Designing a minibinder against RraB

The target is the ribonuclease E inhibitor RraB from Alphaproteobacteria, or possibly one domain of it.

Target sequence: MTTPAGSLPDYPDDEDGKALRNIALSGSDMSRPMVVDFAIDASSKSIALACLAAIEDAGFEGQLYQDEDDQRWAVYVAIRMIAEYDGIMRTQKILGELVADHGGTPDGWGTFGNVDGAQ

The site spans several beta strands, neighboring helices and a loop near the C-terminus, mixing acidic and aromatic side chains. The binder has 68 residues, forming three helices and a short terminal strand.

Starting binder: QRSIFDSESEDVDEALRYLRRLLRRYAKNGSEEILEEIIEVLDELSDVFGYREDELDKLLSDYAFARR

Predicted structure:
């Protein structure tokens, strides 16, 4: 089976693979782009602002957010992409490298998928 | 966050982006405060942007996330 339509990739059994399997089983077309939010955790506003600056300087769209429950900060990076496992992992690595010197840490990702064009 | 005089499509995209962030946070650190924020955004999607209940239910059921 070499065509992408109608078959699921053999996703790894890690958290990223489980999420991708769930997205596909919910009916998303994994050959088409969807908006994926990547999260960067930060322990302070000054760290988050430095991370945001590095992310935007690299050409990504980032947005600052404060978790009111624990006073931690985050930068969310929205990327419209084909959600293949290797692409997800590479994107997390790129973002992690952009923010590591500033104290930021990759903290996962999420998406609504692309079933009804909610993107 | 821009005023309501900005492009309507950009306002909807911002609300959806915010909802995705809240859903991820709720899954990690569920709290009544985060749940209340989720409800407020769902109300905005309904009252301001015209989402029907079935459309909101689908967004919530389709949401997927990974921790890493």
């Amino acid at each position: 089976m070499t065509t992408p339509a109608g078959s699921l990739p053999d996703y790894p059994d890690d958290e990223d693979g489980k999420a991708l399997r769930n997205i596909a089983l919910s009916g998303s077309d994994m050959s088409r782009p969807m908006v994926v939010d990547f999260a960067i955790d930060a322990s302070s506003k000054s760290i988050a602002l430095a991370c945001l600056a590095a992310i935007e300087d690299a050409g990504f769209e980032g947005q600052l957010y404060q978790d009111e429950d624990d006073q931690r900060w985050a930068v969310y990076v929205a990327i419209r992409m084909i959600a293949e496992y290797d692409g997800i992992m590479r994107t997390q690595k790129i973002l992690g490298e952009l923010v590591a010197d500033h104290g930021g840490t990759p903290d996962g990702w999420g998406t609504f998928g692309n079933v009804d064009g909610a993107q | 966050q821009r005023s309501i005089f900005d492009s309507e499509s950009e306002d909807v995209d911002e609300a959806l982006r915010y909802l995705r962030r809240l859903l991820r946070r709720y899954a990690k650190n569920g709290s009544e405060e985060i749940l209340e924020e989720i409800i407020e955004v769902l109300d905005e999607l309904s009252d301001v942007f015209g989402y029907r209940e079935d459309e909101l239910d689908k967004l919530l059921s389709d949401y997927a996330f990974a921790r890493r």

Every structure here is computed, and every rise, fall or lack of change in affinity is an estimate, not a measurement. Each step makes one or more mutations in the template, the best binder so far, and is judged against it.

1. Q: What does R17H do in the binder's first helix? A: It is expected to reduce affinity. The arginine forms a salt bridge with target E61, hydrogen bonds to the backbone of target E61 and Y76, and rests against target Q63. Histidine is shorter and mostly uncharged, so it may not replace these contacts, but its complex is too uncertain to tell.

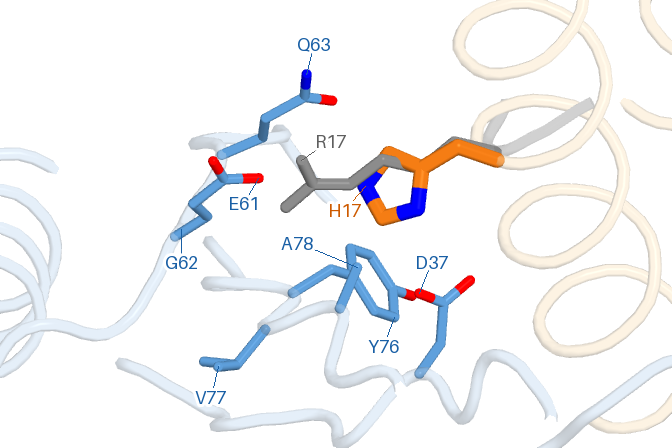
R17H near target E61, Q63 and Y76, with the old side chain gray, the new one orange and target residues blue. Here and below, any dashes link polar atoms that lie close in one sampled model; the description keeps to bonds found in a majority of the models.

2. Q: How does F65Y fare in the binder's strand? A: The model predicts little change. Either ring only grazes target A19, W109 and G110, and the added hydroxyl finds no partner there. The template keeps phenylalanine.

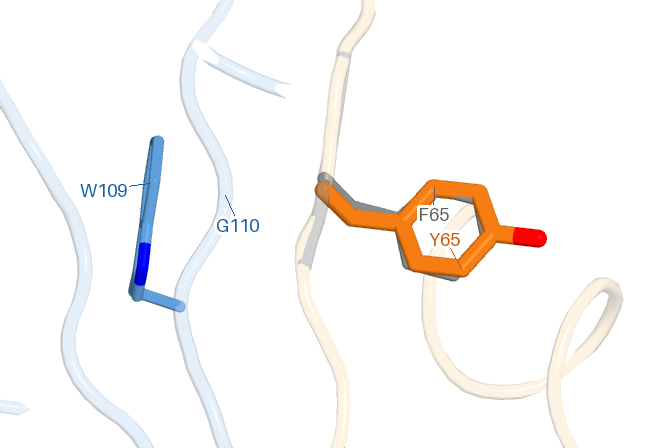
F65Y beside target W109 and G110.

3. Q: What about R25K, in the first helix? A: Lysine is predicted to be tolerated, with no advantage, so arginine stays. Both form a salt bridge with target D67 and a hydrogen bond with target Y65. Either long, positive side chain seems to serve.

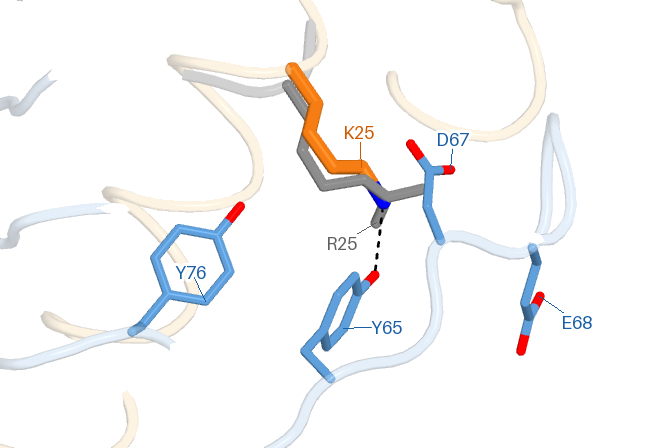
R25K with target Y65 and D67.

4. Q: What follows from A66I, in the strand? A: A predicted loss. The alanine nestles against target E15, D16 and W109, while its backbone hydrogen bonds to that of W109. Branched isoleucine may be too bulky for this spot, though no reliable placement of the binder emerges to confirm it.

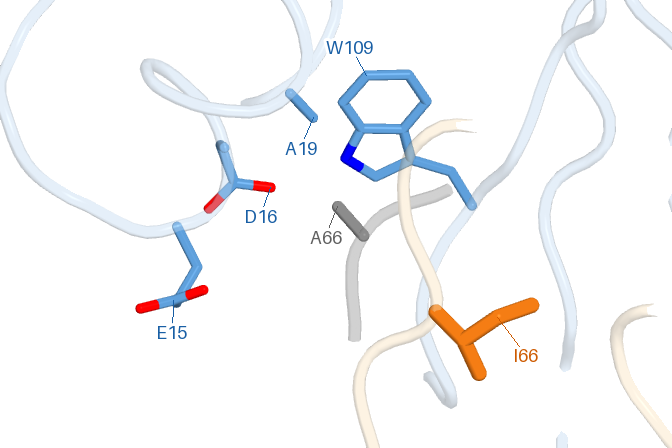
A66I among target E15, D16 and W109.

5. Q: How does R17Q+R25W+K58H, in the first and third helices, compare? A: This binder is less likely to bind, by the model, and its position on the target is unclear. It gives up the charges that pair with target E61 and D67, and the lysine lying against target V115 and D116. No single mutation can be blamed.

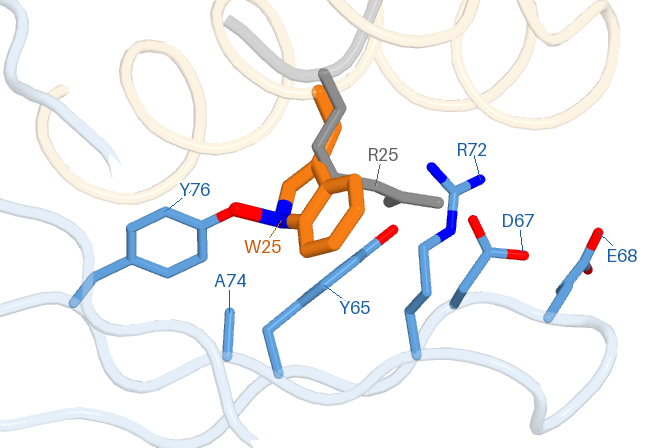
R25W near target Y65, D67 and Y76.

6. Q: And R17V+K58A+D62N, in the same helices? A: The set is predicted to be neutral and is not kept. Binder V17 merely brushes target Q63, A58 has no lasting contact, and N62 stays as peripheral as the aspartate. Unless the mutations offset one another, neither the salt bridge to target E61 nor binder K58 is essential, so lost charge alone may not explain step 1.

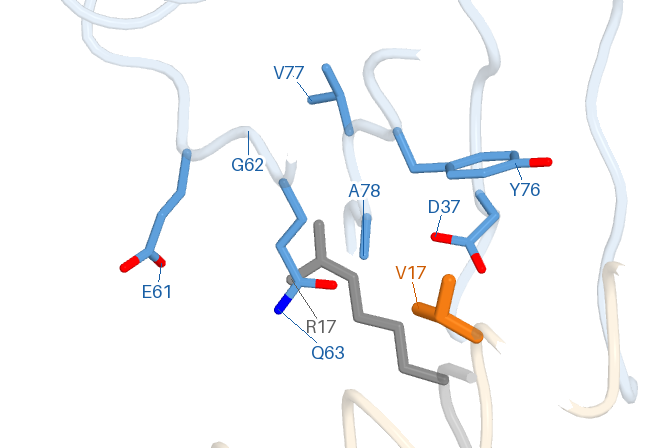
R17V near target E61, Q63 and Y76.

7. Q: What is the effect of L19I+R20I+K58Q, also in those helices? A: The combination is predicted to be damaging, and yields no dependable complex. In the template, binder L19 and R20 both press on target F112, and R20 also contacts target T111 and forms a salt bridge with D37. Losing that bridge is a plausible cause, but the step does not isolate it.

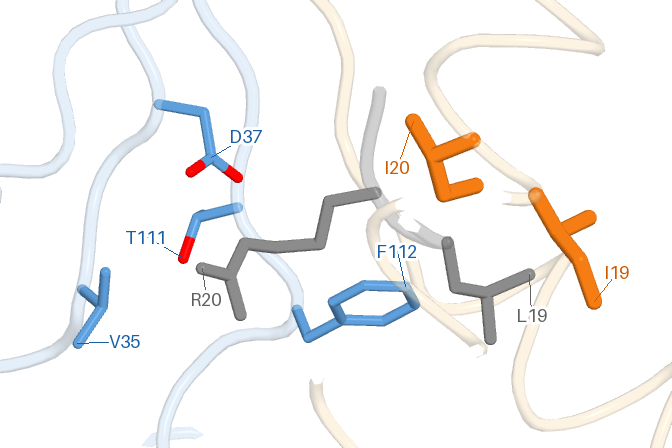
L19I and R20I with target D37, T111 and F112.

8. Q: What happens with L23F, in the first helix? A: Affinity is expected to fall. The leucine sits against target F112, as do binder L16, L19, L59 and Y63. A larger ring might crowd this cluster, although the mutant's geometry is unresolved.

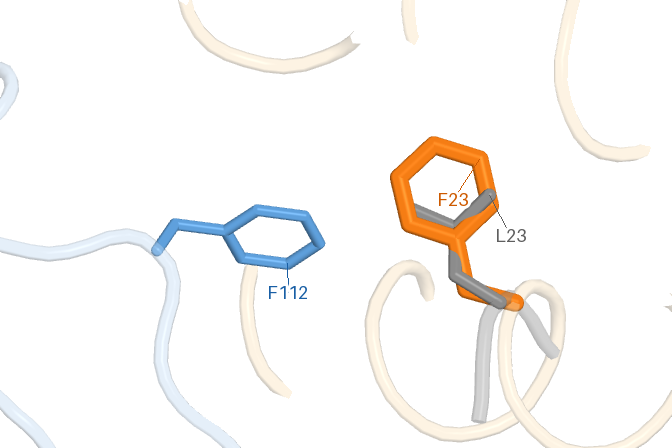
L23F beside target F112.

9. Q: Where does R21V, in the first helix, lead? A: To a large predicted gain, and a new template. The arginine hydrogen bonds to target Q63 and leans on Y76, whereas valine lies against both target Y65 and Y76. A compact hydrophobic group probably suits these rings better than a long, charged one. Binder R25 also moves its hydrogen bond from target Y65 to the backbone of Q66.

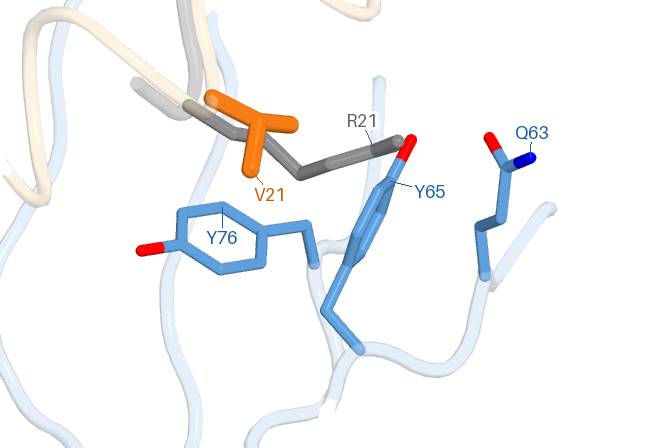
R21V with target Q63, Y65 and Y76.

10. Q: What does I4L+F5N+R17Q do, in the N-terminal loop and first helix? A: It is expected to enhance affinity, and all three mutations are carried forward. Binder positions 4 and 5 make no persistent target contact before or after. Q17 trades the arginine's salt bridge with target E61 for a hydrogen bond to target D37, still touching Q63. That is the most direct interface change, but the credit belongs to the set.

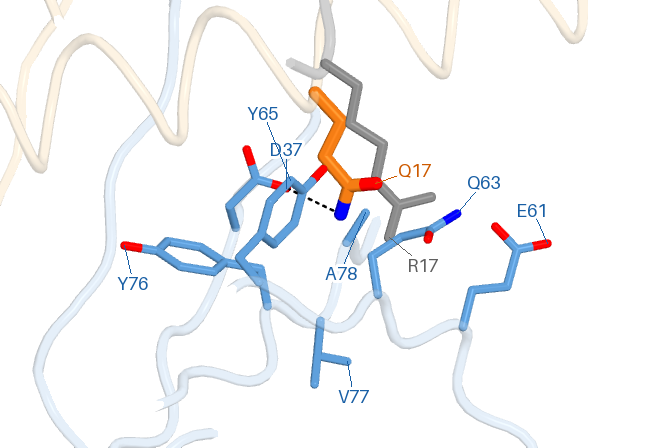
R17Q near target D37, E61 and Q63.

11. Q: How does L23V fare in the first helix? A: It is predicted to be tolerated, without displacing the template. The shorter valine loses steady contact with target F112, as does binder L16. Meanwhile, L16 reaches target Q119 and binder Y51 hydrogen bonds to the backbone of target G117, which may compensate.

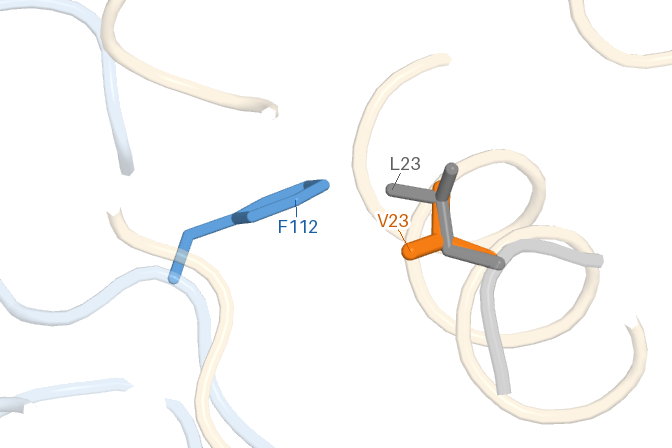
L23V beside target F112.

12. Q: What about D62N alone, in the third helix? A: It is predicted to be advantageous and joins the template. The aspartate only skims the target, while asparagine settles against target V115. Removing a charge beside a nonpolar patch of an acidic protein may let the surfaces close up. Binder D13 and L16 also engage target Q119, and binder Y51 bonds to the backbone of target G117. In step 6, this mutation had different companions and an earlier template.

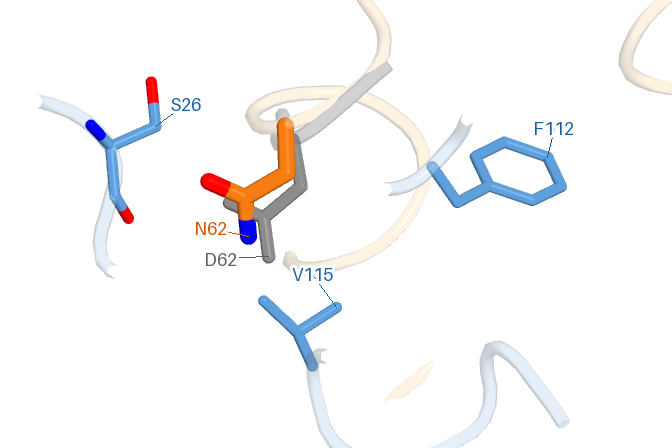
D62N near target S26, F112 and V115.

13. Q: What does R2K do in the N-terminal loop? A: It is expected to reduce affinity, so arginine remains. The arginine just grazes target G117, and lysine has no stable contact. The hydrogen bond from binder D13 to target Q119 disappears, and binder E33 and E37 approach the similarly charged target E68. The local contacts do not explain these shifts.

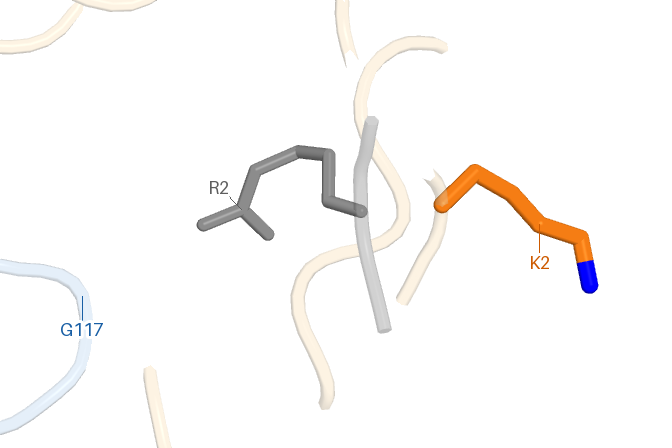
R2K near target G117.

14. Q: How does L16F, in the first helix, compare? A: It is much less likely to bind, by the model. Leucine touches both target F112 and Q119, but phenylalanine keeps only Q119. Hydrogen bonds from binder D13, Q17 and Y51 to target Q119, Y65 and G117, respectively, are lost too. The ring seems to fit poorly against the target's C-terminal loop.

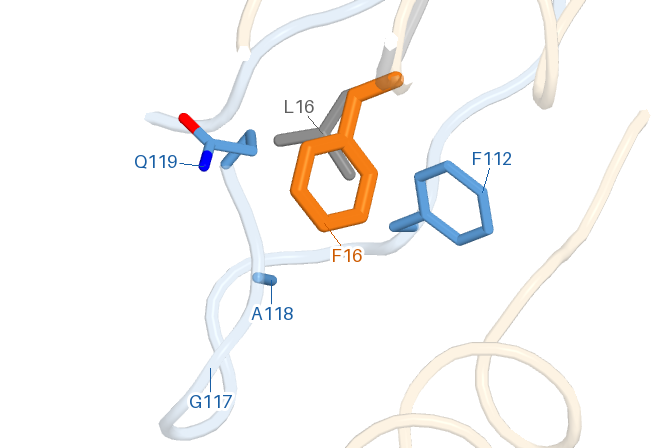
L16F with target F112, G117 and Q119.

15. Q: What comes of A64L, in the strand? A: A large predicted loss. Alanine tucks against target I23 and makes a backbone hydrogen bond with target T111. Leucine keeps neither contact and meets target N22 instead. As with A66I, the likely lesson is that a strand pairing closely with the target has little room for inward-facing bulk.

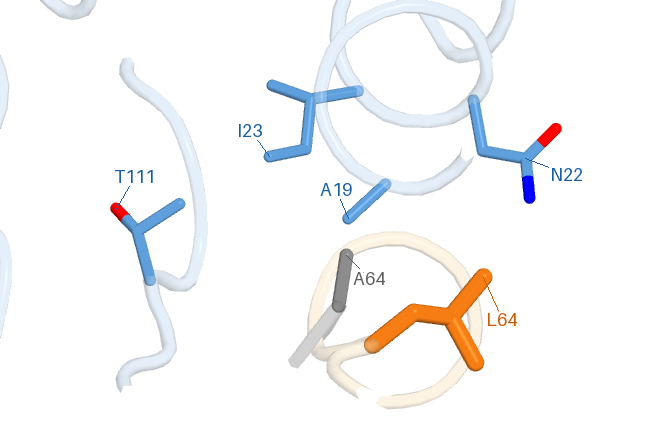
A64L near target N22, I23 and T111.

16. Q: What is the result of L59K, in the third helix? A: It is predicted to be damaging. Leucine contacts target F112 and A118, while lysine retains only F112, and binder Y51 lets go of target G117. A charge is probably unwelcome in this nonpolar cluster, even on an acidic target.

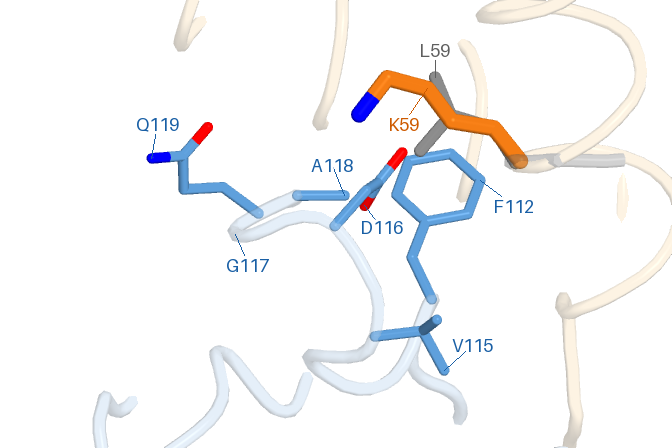
L59K with target F112, G117 and A118.

17. Q: And Y63R, in the loop before the strand? A: Affinity is expected to drop sharply. The tyrosine lies across target G110, T111 and F112. A flexible, charged arginine is presumably a poor substitute for that flat ring, though the model cannot place this mutant with confidence.

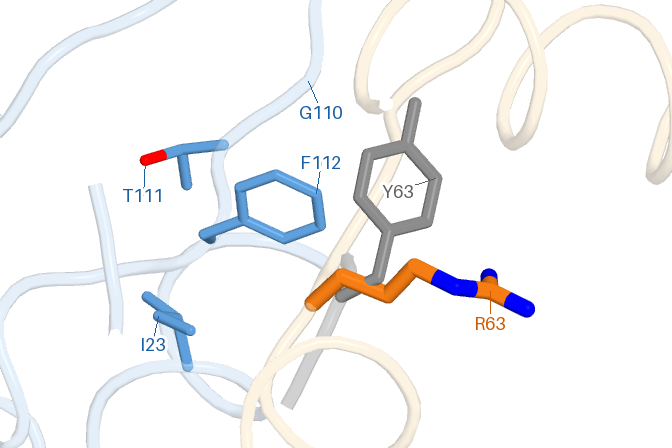
Y63R near target G110, T111 and F112.

18. Q: What does N62V do in the third helix? A: It is predicted to be strongly damaging. Valine contacts target S26 and F112 instead of V115, and the binder's hydrogen bonds to target G117 and Q119 vanish. Being uncharged is evidently not enough, and asparagine's shape or polarity may help seat the target's loop.

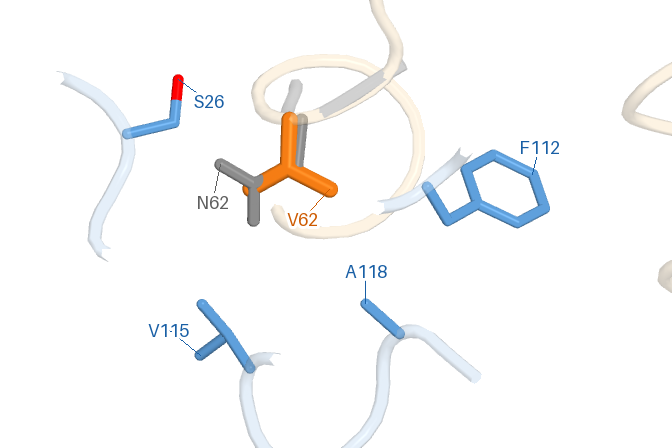
N62V near target S26, F112 and V115.

19. Q: How does L23F fare on the current template? A: It gives a large predicted loss. Phenylalanine still touches target F112, but binder L16 no longer does, and binder D13 and Q17 lose their hydrogen bonds to target Q119 and Y65. With steps 8 and 11, this suggests that position 23 can shrink more easily than it can grow.

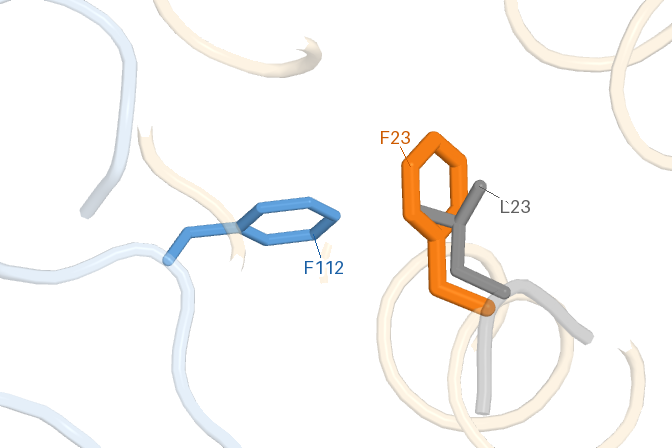
L23F with target F112.

The best design overall is the template from step 12, carrying I4L+F5N+R17Q+R21V+D62N. Its interface is modelled with confidence, and it is predicted to bind far better than the starting binder.

Final binder: QRSLNDSESEDVDEALQYLRVLLRRYAKNGSEEILEEIIEVLDELSDVFGYREDELDKLLSNYAFARR

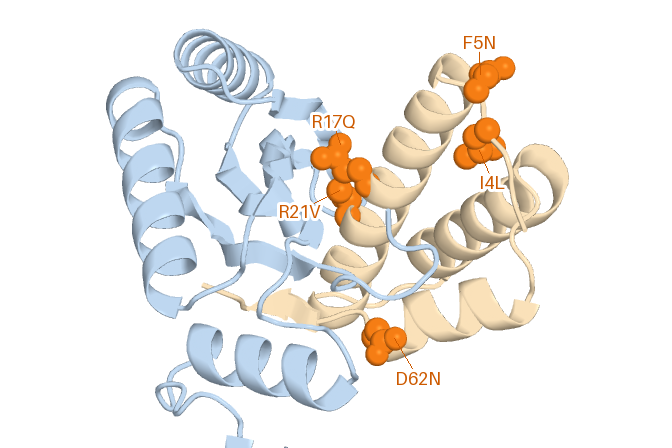
The final complex, with the target pale blue, the binder pale orange and side chains that differ from the start as orange spheres.

So what does RraB want from a binder? The predictions favor a closely fitted nonpolar cluster around target F112, made of binder L16, L19, L23, L59 and the ring of Y63. Valine is acceptable at 23, but they disfavor phenylalanine at 16 or 23 and positive charge at 59 or 63. At the rim, they prefer asparagine at binder 62 to aspartate or valine, and arginine at 2 to lysine, the latter for unclear reasons.

In the binder's strand, the predictions favor small alanines at 64 and 66, whose backbones pair with target T111 and W109, and argue against bulkier residues there.

Along the first helix, they favor compact, hydrophobic valine at binder 21, against target Y65 and Y76. The best design also has glutamine at 17 and pairs binder R20 with target D37, R24 and K28 with target D107, and R25 with target D67, though these are not shown to be individually necessary. Overall, the predictions favor positive charges facing the target's aspartates and uncharged side chains of the right size against its aromatic rings.